# Minibinder design against HpaR

The target was the homoprotocatechuate degradation operon regulator HpaR from Alphaproteobacteria.

Target sequence: MADAGSAPPRGAAIRPFDQSLPMALLRAREAVMRGFRRLLREHGLNEQEWRIMRALMEADELEIGELAERVFILKPSATRTLKNLEARGLVGRSRPKSDQRRALISLTTKGRALFDELAPHSEQEYARIAQRIGRRDMDELYLLLGRVTDTLNRR

Starting minibinder: MKVDLSLSDDEKFQQLASLVREEFAKVKAAGESGASADEVQSMAEAVKLEAHAVLQDVLQDSEDFDDYVDRLFDVEREQWDLLR

Folding the sequences together gives this model.
């Protein structure tokens, strides 16, 4: 058998599937998100809706383009998700009198109330993840992820 | 990649899987036409990232979403092995 983890790729010399950093990060993200998605579904939300609601709690108002960029969602998906949230009365739109071409998105009172209802359950899920992985490993993971981001974004 | 939103969940997944296979075929062809290993790997990683974004967009409300995620990884592993 070939040596573990270091066998050369056939043909084009590409990495084995499990040694792709972008894919490893994606798989880890999906494992983390399973518990959050279950929690969100129990409260009638999906992940994209929750991301938008969190961003609006932090920023109060955002244009749709800013919102999509901030929450890492494709703009057509953000548009559909906002329509669904608006239909449920969780977000609202406003247009400043000074520029009617701008649409600002914000949470309604109902949207803020739903966020506040979910927030403690979300914190419980963070605690569950930390306990299963281990507090020390979680602290190290946050540091390593930050280092990856800071190092690779540096000019 | 576009998936027809009017389809059933299983049909949406099958359409996405087919589109992923089509994109991997293009990556393989680029390698056969002289693209470097780094270029082929970068192209394949981009296909995988887009596929997961599309999966979430069209299937995130499914009760079986986590199963669809696992199945998409299986398709991607299969296609990745064909590039090697």
């Amino acid at each position: 058998m070939a040596d573990a983890g270091s066998a050369p790729p056939r043909g084009a010399a590409i990495r084995p599937f499990d040694q792709s950093l972008p894919m490893a990060l994606l798989r880890a993200r999906e494992a983390v998100m399973r518990g959050f998605r279950r929690l969100l579904r129990e409260h009638g939300l999906n992940e994209q809706e929750w991301r938008i609601m969190r961003a609006l709690m932090e920023a109060d108002e955002l244009e749709i383009g800013e919102l999509a960029e901030r929450v890492f969602i494709l703009k057509p998906s953000a548009t559909r998700t906002l329509k669904n949230l608006e239909a449920r009365g969780l977000v609202g739109r406003s247009r400043p009198k000074s520029d009617q071409r701008r649409a600002l998105i914000s949470l309604t009172t109902k949207g803020r109330a739903l966020f506040d209802e979910l927030a403690p359950h979300s914190e419980q899920e963070y605690a569950r993840i930390a306990q299963r992985i281990g507090r020390r490993d979680m602290d190290e993971l946050y540091l390593l992820l930050g280092r990856v981001t800071d190092t690779l974004n540096r000019r | 990649m576009k998936v027809d939103l009017s389809l059933s969940d299983d049909e949406k997944f099958q359409q996405l899987a087919s589109l992923v296979r089509e994109e991997f075929a293009k990556v393989k062809a680029a390698g056969e036409s002289g693209a470097s290993a780094d270029e082929v790997q970068s192209m394949a990683e981009a296909v995988k990232l887009e596929a997961h974004a599309v999966l979430q967009d069209v299937l995130q409300d499914s009760e079986d979403f986590d199963d669809y995620v696992d199945r998409l990884f299986d398709v991607e592993r299969e296609q990745w092995d064909l590039l090697r």

Every structure and binding effect described here was predicted by computation, not measured.

## Contacts along binder helices 2 and 3

Round 1 combined A37V and H52L in helix 2, and ranked lower than the starting design, which remained the incumbent. The larger valine shifted from target A12 and A13 to A13 and I14. Leucine kept the histidine's contact with target L26 and also met E30, whose carboxylate it could not hydrogen bond. Binder E76 lost touch with target F17.

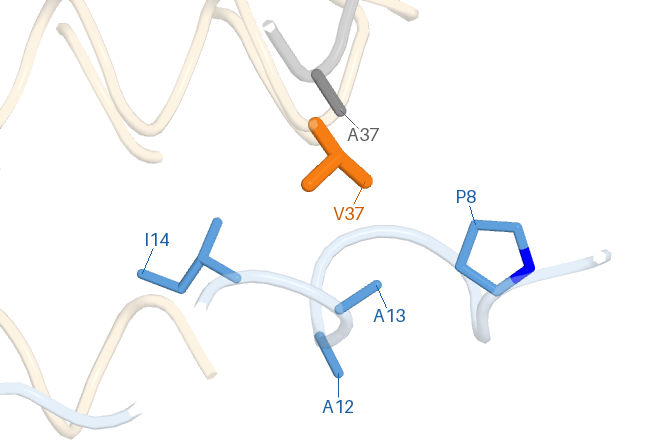
A37V near target A12, A13 and I14, with the old side chain gray, the new one orange and target residues blue. Each close-up shows one of several predicted models, with close polar atoms joined by dashes; some don't hold up in repeat predictions, and the text doesn't count them.

In round 2, F65L in helix 3 and R84A at the C-terminus were predicted to impair binding. Leucine still lay against target R37, but alanine gave up the arginine's packing on target I14 and P16. Hydrogen bonds from binder Q56 to target E47 and from binder Q60 to the target Q48 side chain also disappeared.

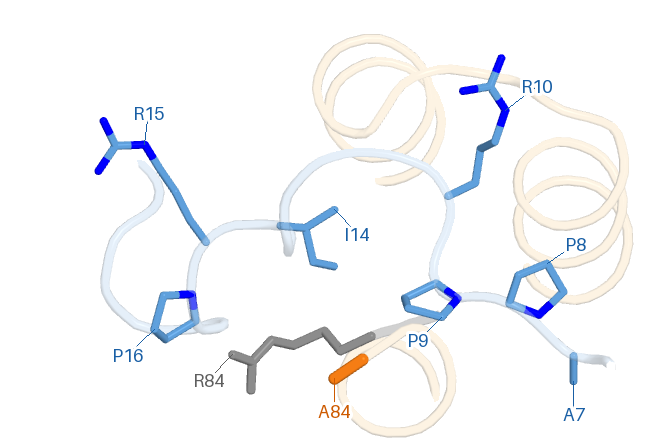
R84A beside target I14, R15 and P16.

Round 3 placed D66Y and E76M in helix 3, and the modelled interface deteriorated. Tyrosine hydrogen bonded to target R37 and the backbone of E30, M33 and R34, while methionine kept the contact with target F17. However, the salt bridges from binder D66 to target R37 and binder D70 to target R34 were gone, suggesting that neutral contacts were a poor substitute for charge pairing here.

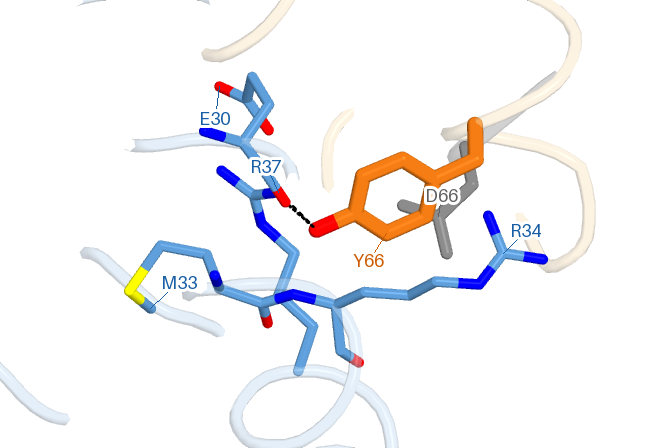
D66Y among target E30, M33, R34 and R37.

The C-terminal mutations of round 4, L83Y and R84L, were predicted to be damaging. Binder L83 had only grazed target I14, whereas R84 had rested on I14 and P16. Neither replacement held a lasting contact with the target, even though leucine might seem suited to those nonpolar residues.

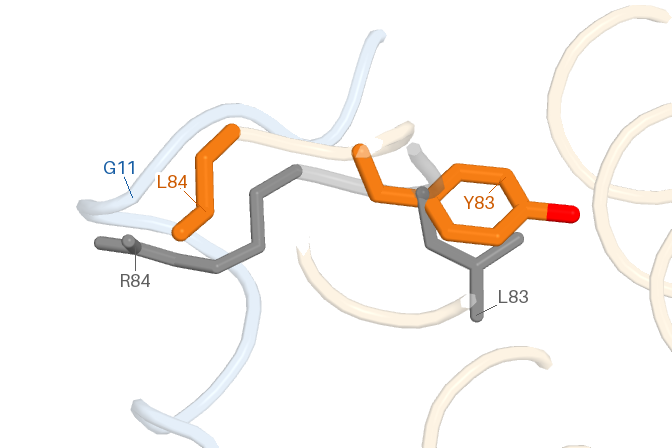
L83Y and R84L near target G11, with the old binder laid onto the new pose.

## The central patch and the loop between helices 2 and 3

Round 5 paired Q60R in the loop with F73M in helix 3 and was predicted to diminish binding. Glutamine had contacted target N46 and Q48. Arginine hydrogen bonded to target Q48 and S77, but brought its positive charge close to R80. Methionine retained the phenylalanine's packing on target M23, L26 and R27 but missed E30. Either repulsion or reduced packing could have contributed.

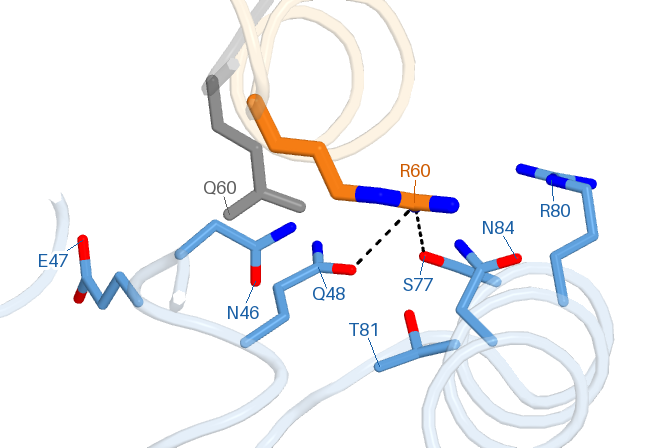
Q60R with target N46, Q48, S77 and R80.

With H52M and F73L, on helices 2 and 3, round 6 ranked far lower. Methionine preserved the contact with target L26. Leucine reached only target M23, where the phenyl ring had also covered L26, R27 and E30. That loss was a plausible cause, although F73L was never tried alone.

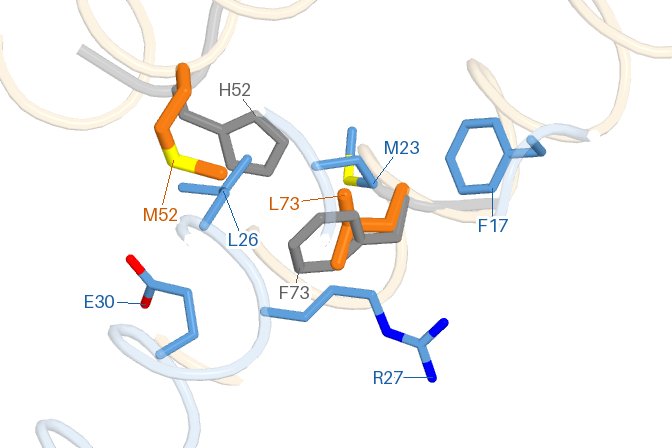
H52M and F73L with target M23, L26, R27 and E30.

Round 7, H52F with F65L, was predicted to impair binding. The new side chains kept the old partners, target L26 and R37 respectively. Binder Q60, however, lost its hydrogen bonds to target Q48, so the cost may have arisen indirectly in the loop.

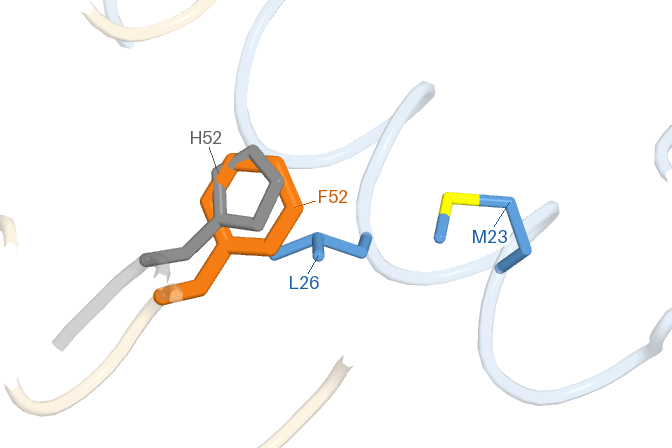
H52F beside target M23 and L26.

Round 8 introduced D57Q in helix 2 and D61Y in the loop, and was predicted to be severely damaging. Binder D57 had hydrogen bonded to target S77 and formed a salt bridge with R80, while binder D61 had hydrogen bonded to target N46. The variant could not be placed reliably on the target, so blaming the loss of these interactions was only an inference.

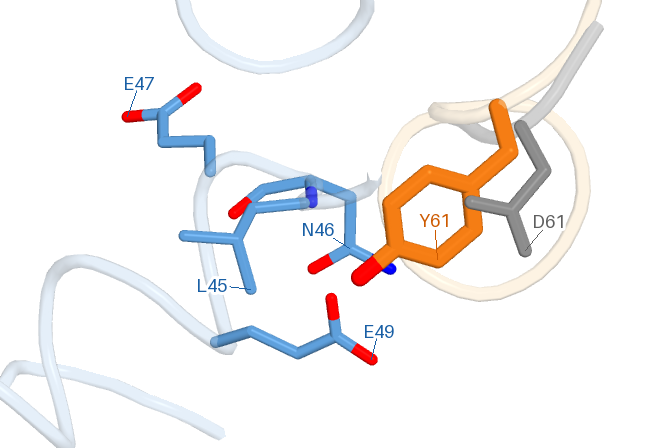
D61Y near target L45, N46, E47 and E49, with the variant laid onto the earlier design's pose.

In round 9, H52M and F65Y were predicted to be tolerated, ranking about level with the incumbent, and were not carried forward. Methionine touched target E30 as well as L26, and tyrosine lay against target R37 as phenylalanine had. Since round 6 also contained H52M, this result pointed further toward F73L as the liability there.

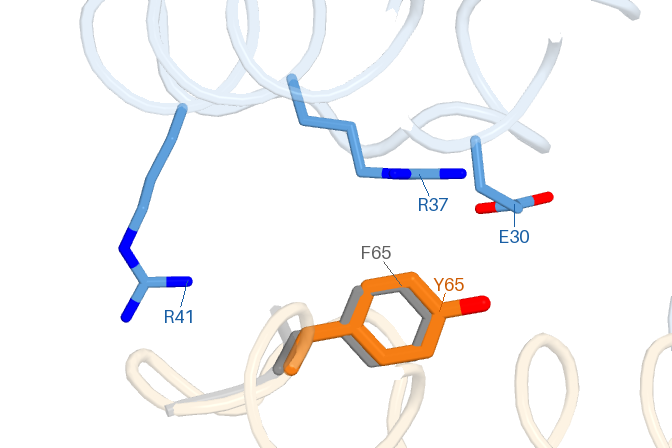
F65Y with target E30, R37 and R41.

## The helix ends and the target's N-terminal loop

Round 10 brought together D57N and R84M, and ranked lower. Asparagine hydrogen bonded to target S77 and R80, but as a neutral amide it could not keep the salt bridge. At the C-terminus, methionine held on to target I14 but not P16.

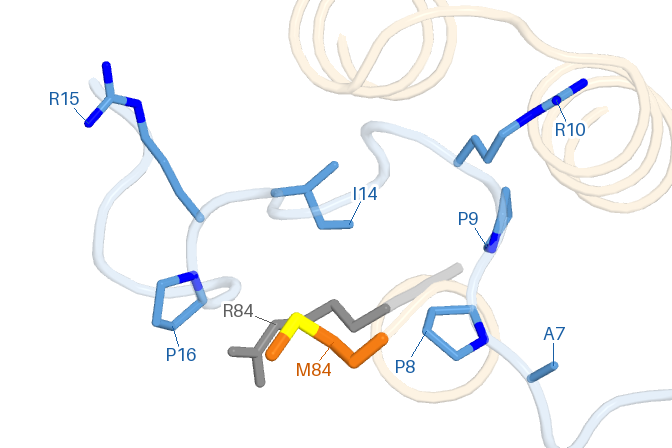
R84M beside target I14, R15 and P16.

The helix 3 mutations F65V and L83F, in round 11, were predicted to diminish binding greatly. Binder F65 had leaned on target R37, and binder L83 had been marginal to the interface. No trustworthy arrangement of the complex emerged, so contacts could not explain the drop. Valine's low helix propensity was one possible factor.

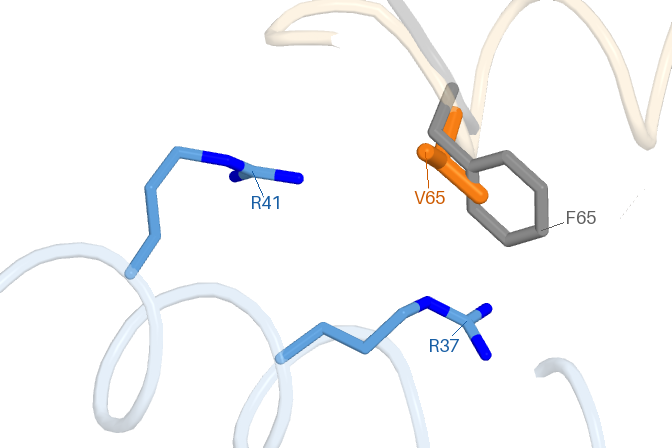
F65V near target R37 and R41, with the variant laid onto the earlier design's pose.

Round 12 combined E45D in helix 2 with W80Y in helix 3 and was predicted to improve binding. The shorter aspartate kept the hydrogen bond to target S20 while leaving P22. Tyrosine reproduced the tryptophan's packing on target I14 and F17 and its hydrogen bond to the R15 backbone, and added packing against R15. Binder K48 gained target F17, and binder R84 lost target P16. Smaller side chains of similar chemistry may have fitted this region better, and both mutations passed into the new incumbent.

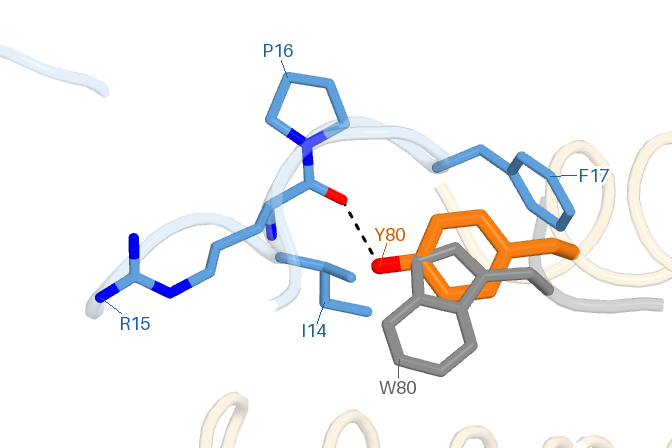
W80Y against target I14, R15, P16 and F17.

Against that design, D70Y and R77K in helix 3 ranked lower in round 13. Tyrosine replaced the salt bridge to target R34 with a hydrogen bond. Lysine stayed on target F17 and avoided the arginine's close approach to the like-charged target R27, but lost the salt bridge to target D18. Positive charge alone did not preserve that pairing.

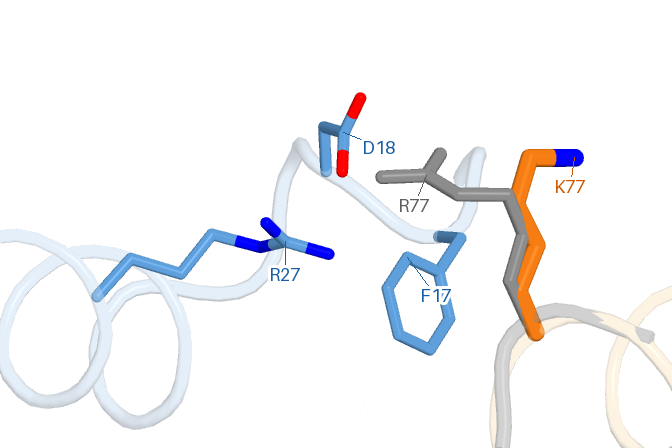
R77K with target F17, D18 and R27.

In round 14, with L49F in helix 2 and R77I in helix 3, the modelled interface deteriorated sharply. Leucine had contacted target M23, whereas the bulkier phenylalanine met P22 and L26. Isoleucine kept target F17 but could not pair with D18. That salt bridge had also gone in round 13, so the steeper fall may have reflected the extra bulk at position 49 or a β-branched residue in the helix.

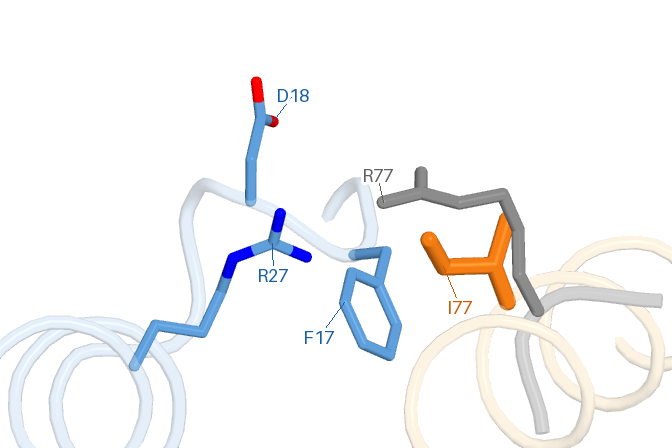
R77I with target F17, D18 and R27.

## The surfaces around target F17, R37 and Q48

Round 15 put F65W and Y80V in helix 3 and was predicted to be damaging. Tryptophan stayed against target R37 and added a hydrogen bond to E30, but binder D66 lost its salt bridge to target R37. Valine still touched target I14 and F17 but lacked the tyrosine's contacts with R15.

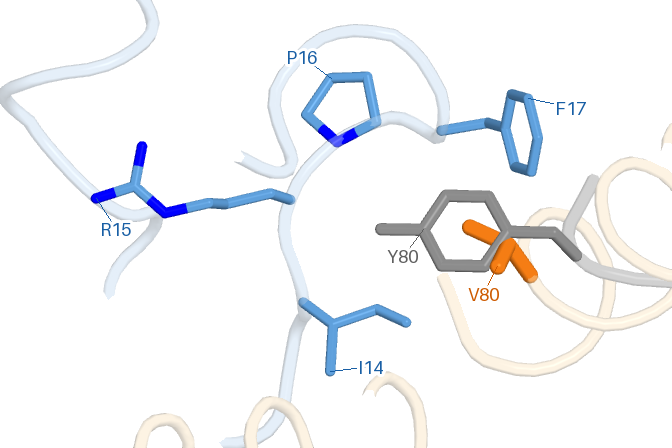
Y80V against target I14, R15, P16 and F17.

Round 16 joined K48S in helix 2 to F65Q in helix 3 and was predicted to boost binding greatly, making this variant the incumbent. Serine kept the lysine's contact with target M23 but left F17, which binder F73 now reached. Glutamine lay against target R37 as phenylalanine had. Binder R84 regained target P16, while binder Y80 lost target I14 and R15. Removing a lysine may have suited this arginine-rich target, as may a polar neighbor for its R37. The contacts did not explain the size of the gain, and neither mutation was isolated.

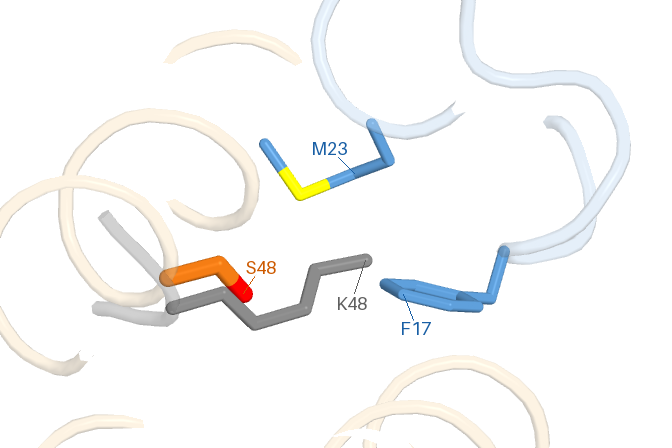
K48S beside target F17 and M23.

In round 17, D45T in helix 2 and Q60H in the loop ranked lower than that incumbent. Threonine exchanged the hydrogen bond to target S20 for packing on P22. Histidine hydrogen bonded to target N46 but abandoned Q48, and binder Q56 lost its bond to target E47. The new contacts apparently did not make up for the old polar ones.

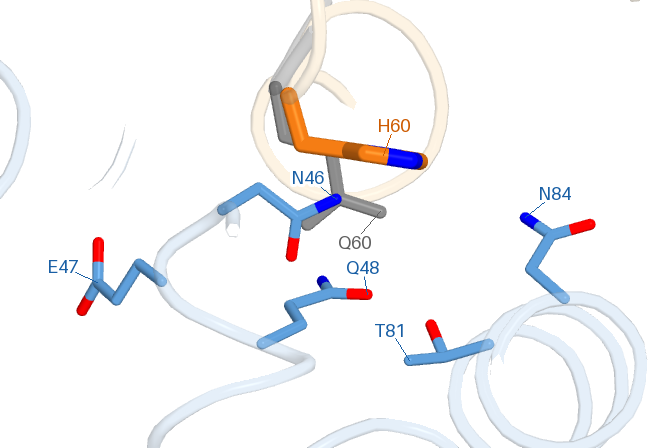
Q60H among target N46, E47 and Q48.

## The interface as a whole

The best design came from round 16. It carried E45D, K48S, F65Q and W80Y, and ranked far higher than the start, with a confidently predicted interface.

Final minibinder: MKVDLSLSDDEKFQQLASLVREEFAKVKAAGESGASADEVQSMADAVSLEAHAVLQDVLQDSEDQDDYVDRLFDVEREQYDLLR

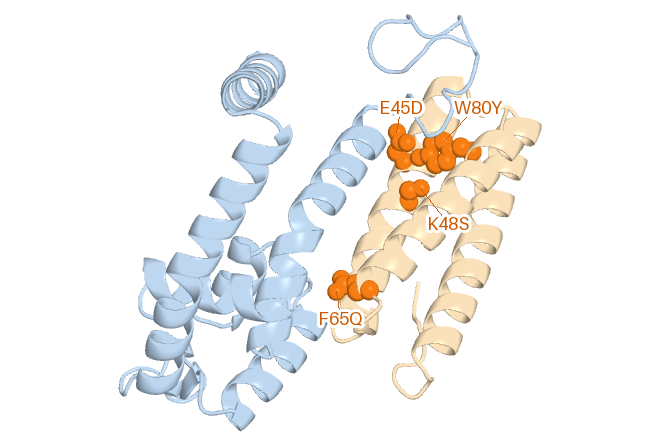
The final complex, with the target pale blue, the binder pale orange and the side chains from E45D, K48S, F65Q and W80Y as orange spheres.

Because mutations came in pairs, preferences at single positions remained inferences. At the center, the predictions favored aromatic binder F73 spanning target F17, L26, R27 and E30, with binder L49 on target M23 and binder H52 on target L26. Around this patch they favored complementary charges: binder D57, D66, D70 and R77 paired with target R80, R37, R34 and D18, respectively. They also favored keeping the polar binder residues Q60 and D61 at target Q48 and N46, and the long binder R84 along target I14 and P16.

The changes predicted to be advantageous all made side chains smaller: a short acid at binder position 45 together with tyrosine at 80, and serine at 48 together with glutamine at 65. The predictions argued against shrinking binder F73, breaking salt bridges, placing positive charge near target R80, or replacing polar interface residues with hydrophobic ones.